Substitutions in a nanobody designed against a Spirochaetales phosphoesterase

The nanobody covers a surface of the phosphoesterase formed by two helical segments and nearby loops, where nonpolar side chains lie among acidic residues and asparagines. All structures here are predicted, and each change in binding is a computational model's assessment of them rather than a measurement.

Target sequence: MKFFVLSDIHGSYEDLKRCKEIIDSEDGDGVIICGDYLNHGPRNAIPAGYNPGDCAGLLNSFKDKIISVRGNCDSEVDQMLLEFPVLESHTRLYVFGNGTGAQSPNKRTCMVFIHHGHLFDRESLLKNNPAGTVFIQGHTHVPLLEVQEGSLFFNPGSISIPKTETGKTFGVIETVQSGVRMQLRNLENKILKELVFHPANR

Starting nanobody (VHH) sequence: DVQLVESGGGLVQPGGSLRLSCAASESSDIFGISAWYRQGPGEQRELVAVIDDGGHTAYADSVKGRFTISRDNAKNMVYLLMSNLRPEDTAVYYCNRDHHGPWGQGTQVTVSS

Backbone model:
């Protein structure tokens, strides 16, 4: 299974369109979006190519592939324009590793906990979820890929309003034998960071 | 920052029409997406209509086909044309984007026979 991971779009049609070109160039099962779809946000500069109406149109064109959560900039206004749920605080995705041979292709579930990052902190996530969880978030506009206490923490950064020298980024999560491969990529589709994560045995 | 100011409310008969106006002093106040809300007596504020920067619109089911949101970017104006008004449309009407900033005083619409 392969999912693209986007976050903090903030109405940048140009950057979203570039990501869509990459998504279409690769076969994938879906797109995880960690919130902040249309509004630039009152504390951000307006991104180049800001066009929230065309962003909504583009997102709706592939709505059946989107796994989504609410960002801090998202409201009922955004939900009225978007044809997929954008008001849920979090969601869970259960992915199965690719088995080999005649055995079940998936001997081990990986639980992916998806949220924006404004409602849950790392301490509470670690306390309330089992080790071996993959946490995916946005909000900070800062890429993150690290393991802490047996769980993976991933932030794809912002596709439009980066807050580090890394620039505009997105992620990819792909199932492998007994785990997941996590990648951070730039908008030229170059891999900037990669980690293979194996959830702990239950 | 400059708040949006609503006007054009009044007393109308059922089946009548009104045009509400939302004035912004700066284009940044209506840049992107604009919306109309209403709050009836003892009710929660509800989203009524939305318009994006490309003129694409969406409506609550209760007003679809009767209300039309529009914008004039040159005048920094957003409008709500309300037609075939019903007593249940009686409310204070607000323009905003559901930001948690201060709401204006709104404009009262009363539909009474």
């Amino acid at each position: 299974m392969k999912f693209f991971v986007l976050s903090d779009i903030h109405g940048s049609y140009e950057d979203l369109k570039r990501c869509k070109e990459i998504i279409d160039s690769e076969d994938g099962d879906g797109v995880i979006i960690c919130g902040d779809y249309l509004n630039h946000g009152p504390r951000n500069a307006i991104p180049a190519g800001y066009n929230p109406g065309d962003c909504a149109g583009l997102l709706n064109s592939f709505k059946d592939k989107i796994i989504s959560v609410r960002g801090n900039c998202d409201s009922e206004v955004d939900q009225m324009l978007l044809e997929f749920p954008v008001l849920e605080s979090h969601t869970r995705l259960y992915v199965f590793g690719n088995g080999t041979g005649a055995q079940s292709p998936n001997k081990r579930t990986c639980m992916v906990f998806i949220h924006h990052g404004h409602l849950f902190d790392r301490e509470s996530l670690l306390k309330n979820n089992p080790a071996g969880t993959v946490f995916i978030q946005g909000h900070t506009h800062v890429p993150l890929l690290e393991v802490q206490e047996g769980s993976l923490f991933f932030n794809p950064g912002s596709i439009s309003i980066p807050k580090t020298e890394t620039g505009k980024t997105f992620g990819v999560i792909e199932t492998v034998q007994s785990g997941v491969r996590m990648q951070l990529r730039n908008l030229e589709n170059k891999i900037l960071k990669e980690l293979v994560f194996h959830p702990a045995n239950r | 920052d400059v708040q949006l100011v609503e006007s054009g409310g009044g007393l109308v008969q059922p089946g009548g029409s009104l045009r509400l106006s939302c004035a912004a002093s700066e284009s940044s106040d209506i840049f992107g997406i604009s919306a109309w809300y209403r709050q009836g007596p003892g009710e929660q504020r509800e989203l009524v209509a939305v318009i994006d920067d490309g003129g694409h619109t969406a409506y609550a089911d209760s007003v679809k086909g009767r209300f039309t949101i529009s914008r004039d970017n040159a005048k920094n104006m957003v409008y709500l044309l309300m037609s075939n008004l019903r007593p249940e449309d009686t409310a204070v009407y607000y323009c905003n984007r559901d930001h948690h900033g201060p709401w204006g005083q709104g404009t009262q619409v009363t539909v009474s026979s």

Numbering runs sequentially along each chain and follows no antibody scheme. In the starting design, binder L47 (framework), V50 and A58 (both CDR2) cover the target's helical stretch from E76 to L81. In CDR1, binder I33 rests against target L38, P52 and L81, and binder F31 meets target I46. Binder D52 and D53, in CDR2, lie by target G53.

(1) H56->I, in CDR2, is disfavored by the calculation relative to the starting design. The histidine has no consistent contact with the target, and the isoleucine variant cannot be placed reliably, so the contacts do not explain the loss.

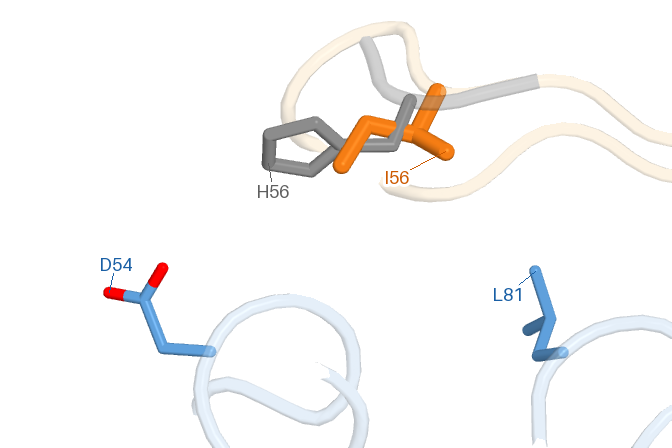
H56->I beside target D54 and L81, with the old side chain in gray, the new one in orange and target residues in blue. In every panel, a dashed line is a polar contact in that particular model; some don't hold up in repeat predictions, and the text doesn't count them.

(2) The CDR3 substitution D98->E underperforms the starting design in silico. The aspartate has no stable target partner at this stage, and with glutamate the binding arrangement becomes uncertain. Since the charge is unchanged, the extra length may be responsible.

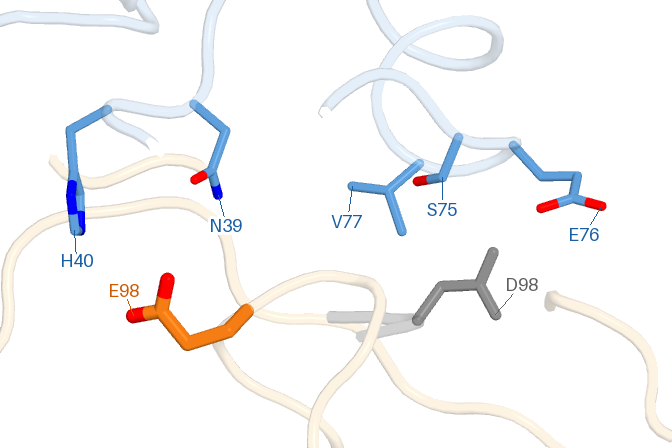
D98->E superimposed on the earlier design's pose, near target N39, S75, E76 and V77.

(3) The calculation favors G54->N, in CDR2. Glycine makes no lasting contact, whereas asparagine forms a hydrogen bond to target D54. An amide is a good donor for a carboxylate, which plausibly accounts for the gain. This variant becomes the best design so far, on which the next ones are built.

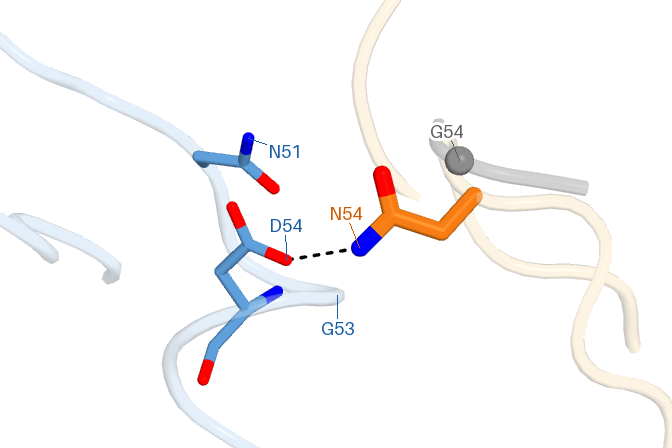
G54->N with target N51, G53 and D54.

(4) V50->M and H56->G in CDR2, combined with H99->V in CDR3, are strongly disfavored by the calculation. Binder V50 had nestled against target V77, M80 and L81, while the histidines only grazed target L81 and C73, respectively. No dependable complex is predicted afterward. Disturbed packing at position 50 is a possible cause, but no substitution is tested separately.

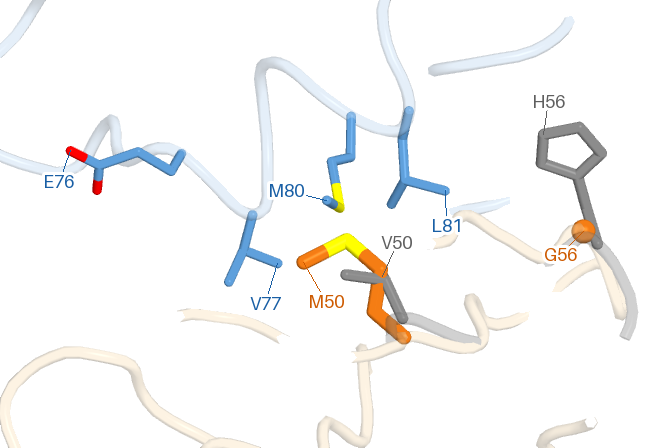
V50->M and H56->G overlaid on the earlier pose, with target E76, V77, M80 and L81.

(5) D98->G is neither favored nor disfavored by the calculation, and aspartate is retained. In the best design so far, binder D98 lies against target V77 but close to the like charge of target D78. Glycine just brushes target S75 and V77, so lost packing may offset relief from repulsion.

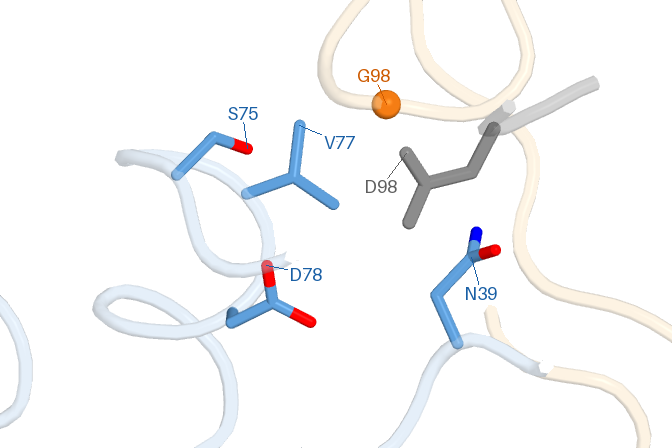
D98->G with target N39, S75, V77 and D78.

(6) With D52->Y, in CDR2, the design underperforms by a wide margin in silico. The aspartate fits against target G53 and L81, while the tyrosine variant has no well-defined position on the target. An aromatic ring may be too large for this space.

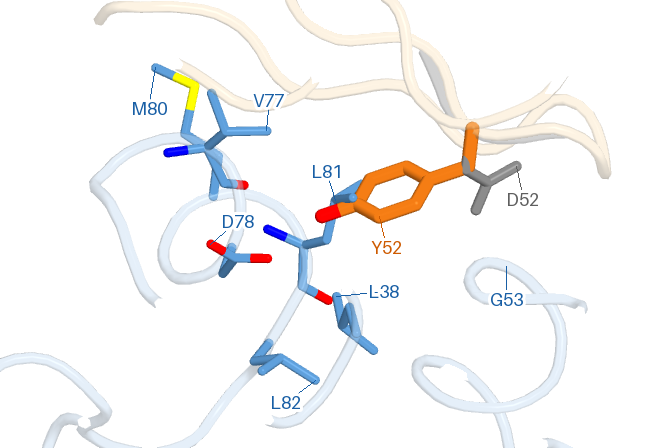
D52->Y superimposed on the earlier pose, among target residues including L38, G53 and L81.

(7) N54->Y is heavily disfavored by the calculation. It removes the amide that bonds to target D54, and the predicted complex becomes unreliable. Because glycine was accommodated here, the ring's bulk probably adds to the cost of the lost bond.

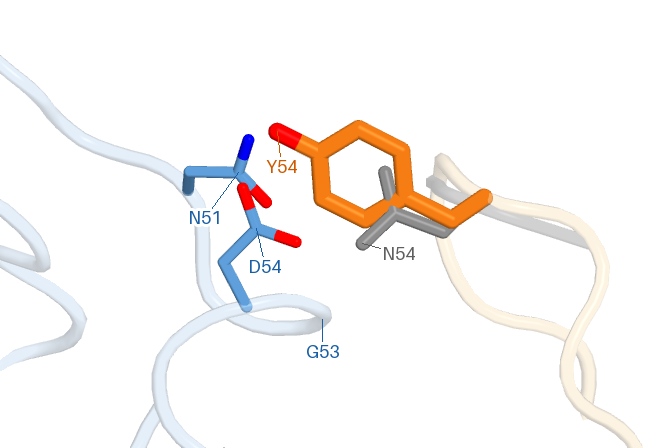
N54->Y overlaid on the earlier pose, with target N51, G53 and D54.

(8) G32->S, in CDR1, underperforms in silico. Glycine lightly touches target Y50 and P52. Serine sits more firmly against that proline, but binder D53 loses its own packing there, suggesting that the new contact displaces a more useful one.

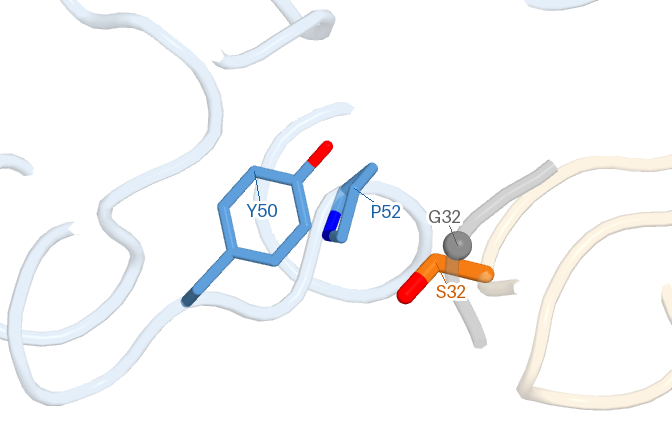
G32->S with target Y50 and P52.

(9) The CDR3 variant H100->Y performs about as well in silico as the best design so far and is not carried forward. Neither ring engages the target consistently, in keeping with the lack of change.

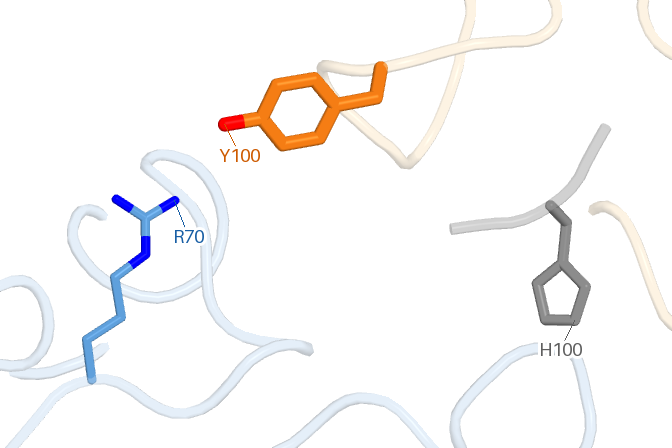
H100->Y with target R70, the earlier binder superimposed on the new pose.

(10) The calculation disfavors D53->G, in CDR2. The aspartate rests on target P52 and hydrogen-bonds to the backbone of target G53. Glycine keeps neither interaction, and a new contact between binder F31 and target N51 apparently fails to compensate.

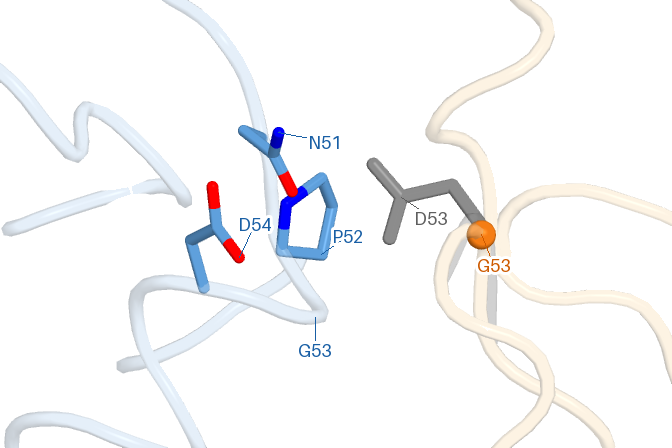
D53->G with target N51, P52, G53 and D54.

(11) D52->E greatly underperforms in silico. The aspartate's packing against target G53 and L81 gives way to a complex that cannot be modelled with confidence. Glutamate keeps the charge and adds a methylene, so, as with tyrosine, limited room is a likely explanation.

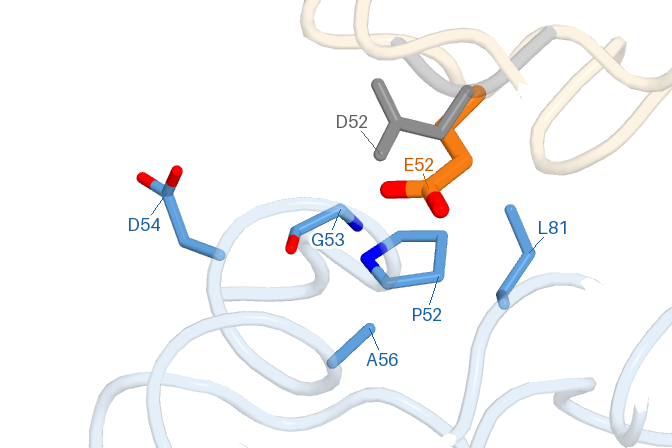
D52->E with target P52, G53, D54, A56 and L81.

(12) Together, V50->R, D53->Q and D98->R are sharply disfavored by the calculation, leaving no convincing bound arrangement. The variant replaces the valine facing target V77, M80 and L81, the aspartate bonded to target G53, and the aspartate near target D78. Burying arginine in a nonpolar patch would be costly, although the individual effects cannot be separated.

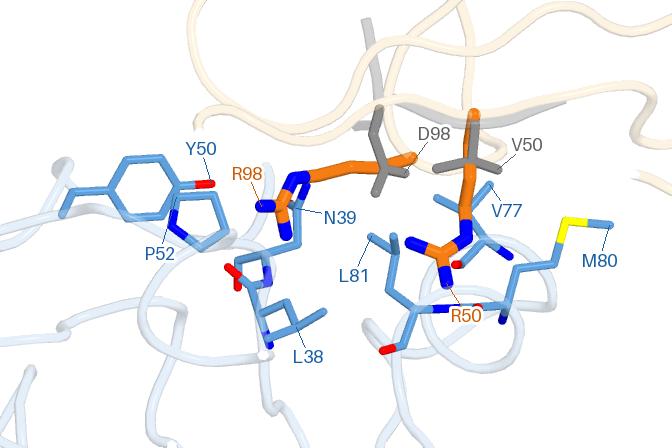
D98->R and V50->R overlaid on the earlier pose, with target residues including N39, V77, M80 and L81.

(13) A35->I, in CDR1, underperforms severely in silico. Alanine makes only glancing contact with target V77, and with isoleucine the binder's placement is uncertain. A larger branched side chain may crowd either the interface or the nanobody itself.

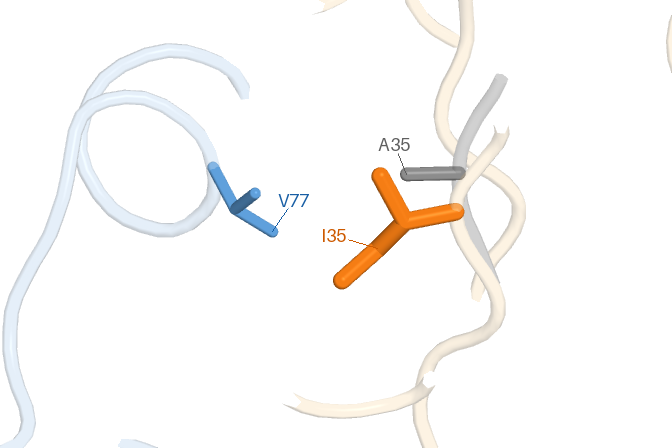
A35->I with target V77.

(14) The calculation is essentially indifferent to Y59->W, in CDR2, so tyrosine stays. Both aromatic residues merely skim target M80, and the larger ring finds no further partner.

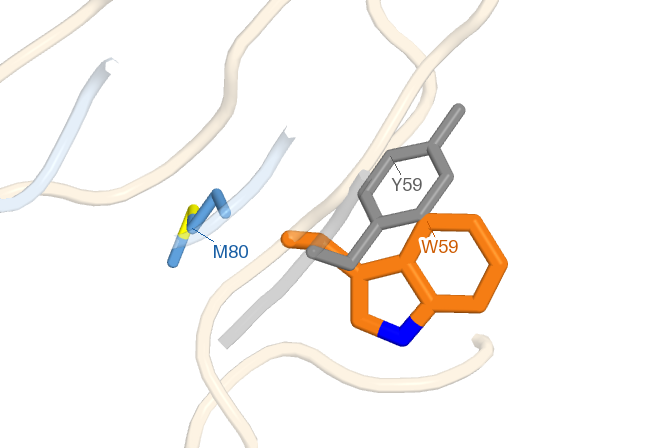
Y59->W with target M80.

(15) A variant carrying I33->N, Y59->L and H100->S is strongly disfavored by the calculation, and its orientation on the target is unresolved. Binder I33 had packed against target L38, P52 and L81, whereas the other two positions made little or no contact. A polar amide in that nonpolar site is the likeliest cause, though this variant does not isolate it.

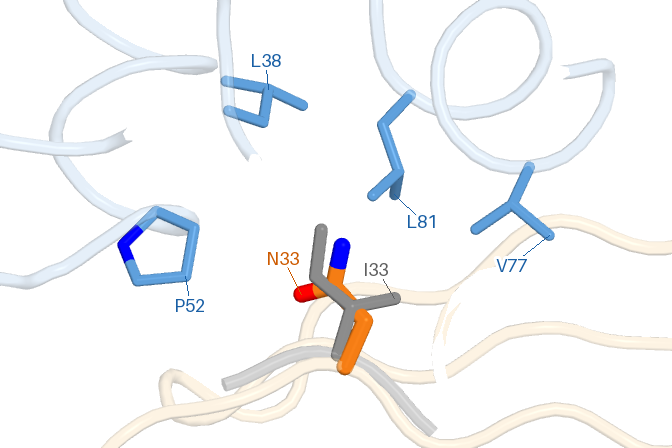
I33->N superimposed on the earlier pose, with target L38, P52, V77 and L81.

(16) A58->K, in CDR2, outperforms the best design so far in silico and is carried forward. Like alanine, lysine lies against target M80, and binder D53 now also reaches target N51. No salt bridge appears for the lysine, so the benefit may come from its long aliphatic stem or from a small adjustment of the loop.

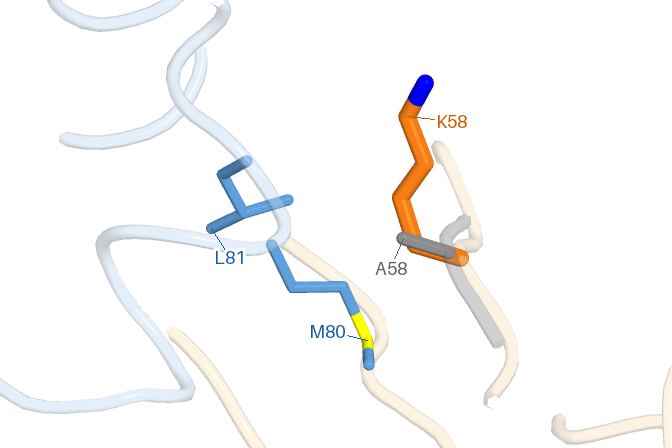
A58->K with target M80 and L81.

(17) The combination of D29->Y in CDR1, D52->T in CDR2 and H100->S in CDR3 is favored by the calculation, and all three are kept. Binder D52 by now packs only against target G53, whereas threonine meets both G53 and L81. Binder N54 also gains packing on target G53. Positions 29 and 100 have no persistent target contact before or after. Threonine's compact shape and methyl group may suit the site, but the gain belongs to the set as a whole.

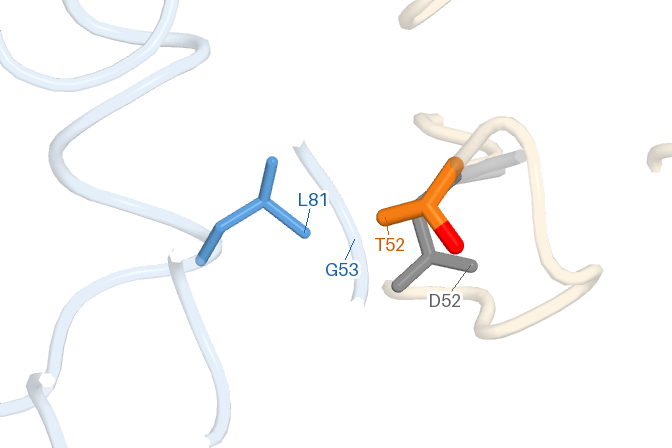
D52->T with target G53 and L81.

(18) I33->L markedly underperforms the best design so far in silico. Leucine contacts the same target residues as isoleucine, namely L38, P52 and L81, so the contacts do not explain this large loss. The position of the side-chain branch may matter for the fit or for the shape of CDR1.

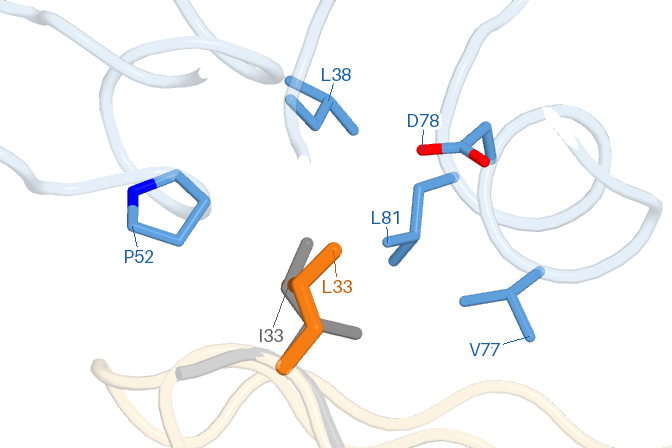
I33->L with target L38, P52, V77, D78 and L81.

The best design overall is variant 17, which carries D29->Y, D52->T, G54->N, A58->K and H100->S. It far outperforms the starting design in silico, and its interface is predicted with confidence.

Final sequence: DVQLVESGGGLVQPGGSLRLSCAASESSYIFGISAWYRQGPGEQRELVAVITDNGHTKYADSVKGRFTISRDNAKNMVYLLMSNLRPEDTAVYYCNRDHSGPWGQGTQVTVSS

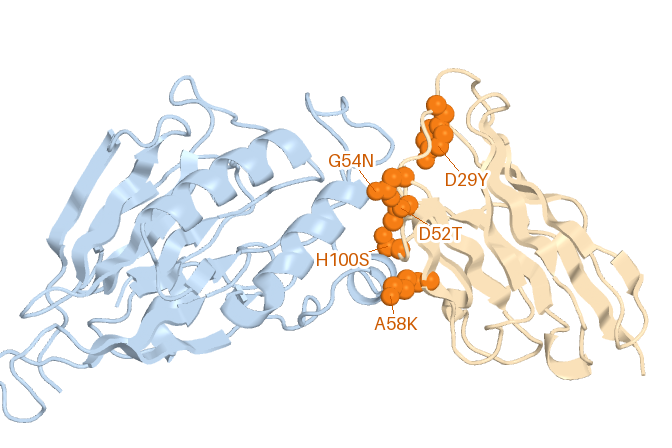
The final complex, with the target in pale blue, the binder in pale orange and side chains that differ from the start as orange spheres.

Against this target, the predictions favor a nonpolar core with polar contacts around it. Binder I33 covers target L38, P52 and L81, with isoleucine preferred even to leucine. Binder L47 and V50 cover target V77 and M80, and lysine is preferred to alanine at binder position 58, beside that methionine. In CDR2, the favored pattern is a compact residue such as threonine at 52, aspartate at 53 to bond to the backbone of target G53, and asparagine at 54 to bond to target D54. The final model also has binder I30 against target I46 and binder R97 in a salt bridge with target D78, although these positions, like 47, were never varied.

The predictions argue against long or bulky residues at binder position 52, tyrosine at 54, glycine at 53, isoleucine at 56, glutamate at 98 and enlargement of G32 or A35. Polar or charged residues at 33 and 50 also look unfavorable, on the weaker evidence of combined substitutions.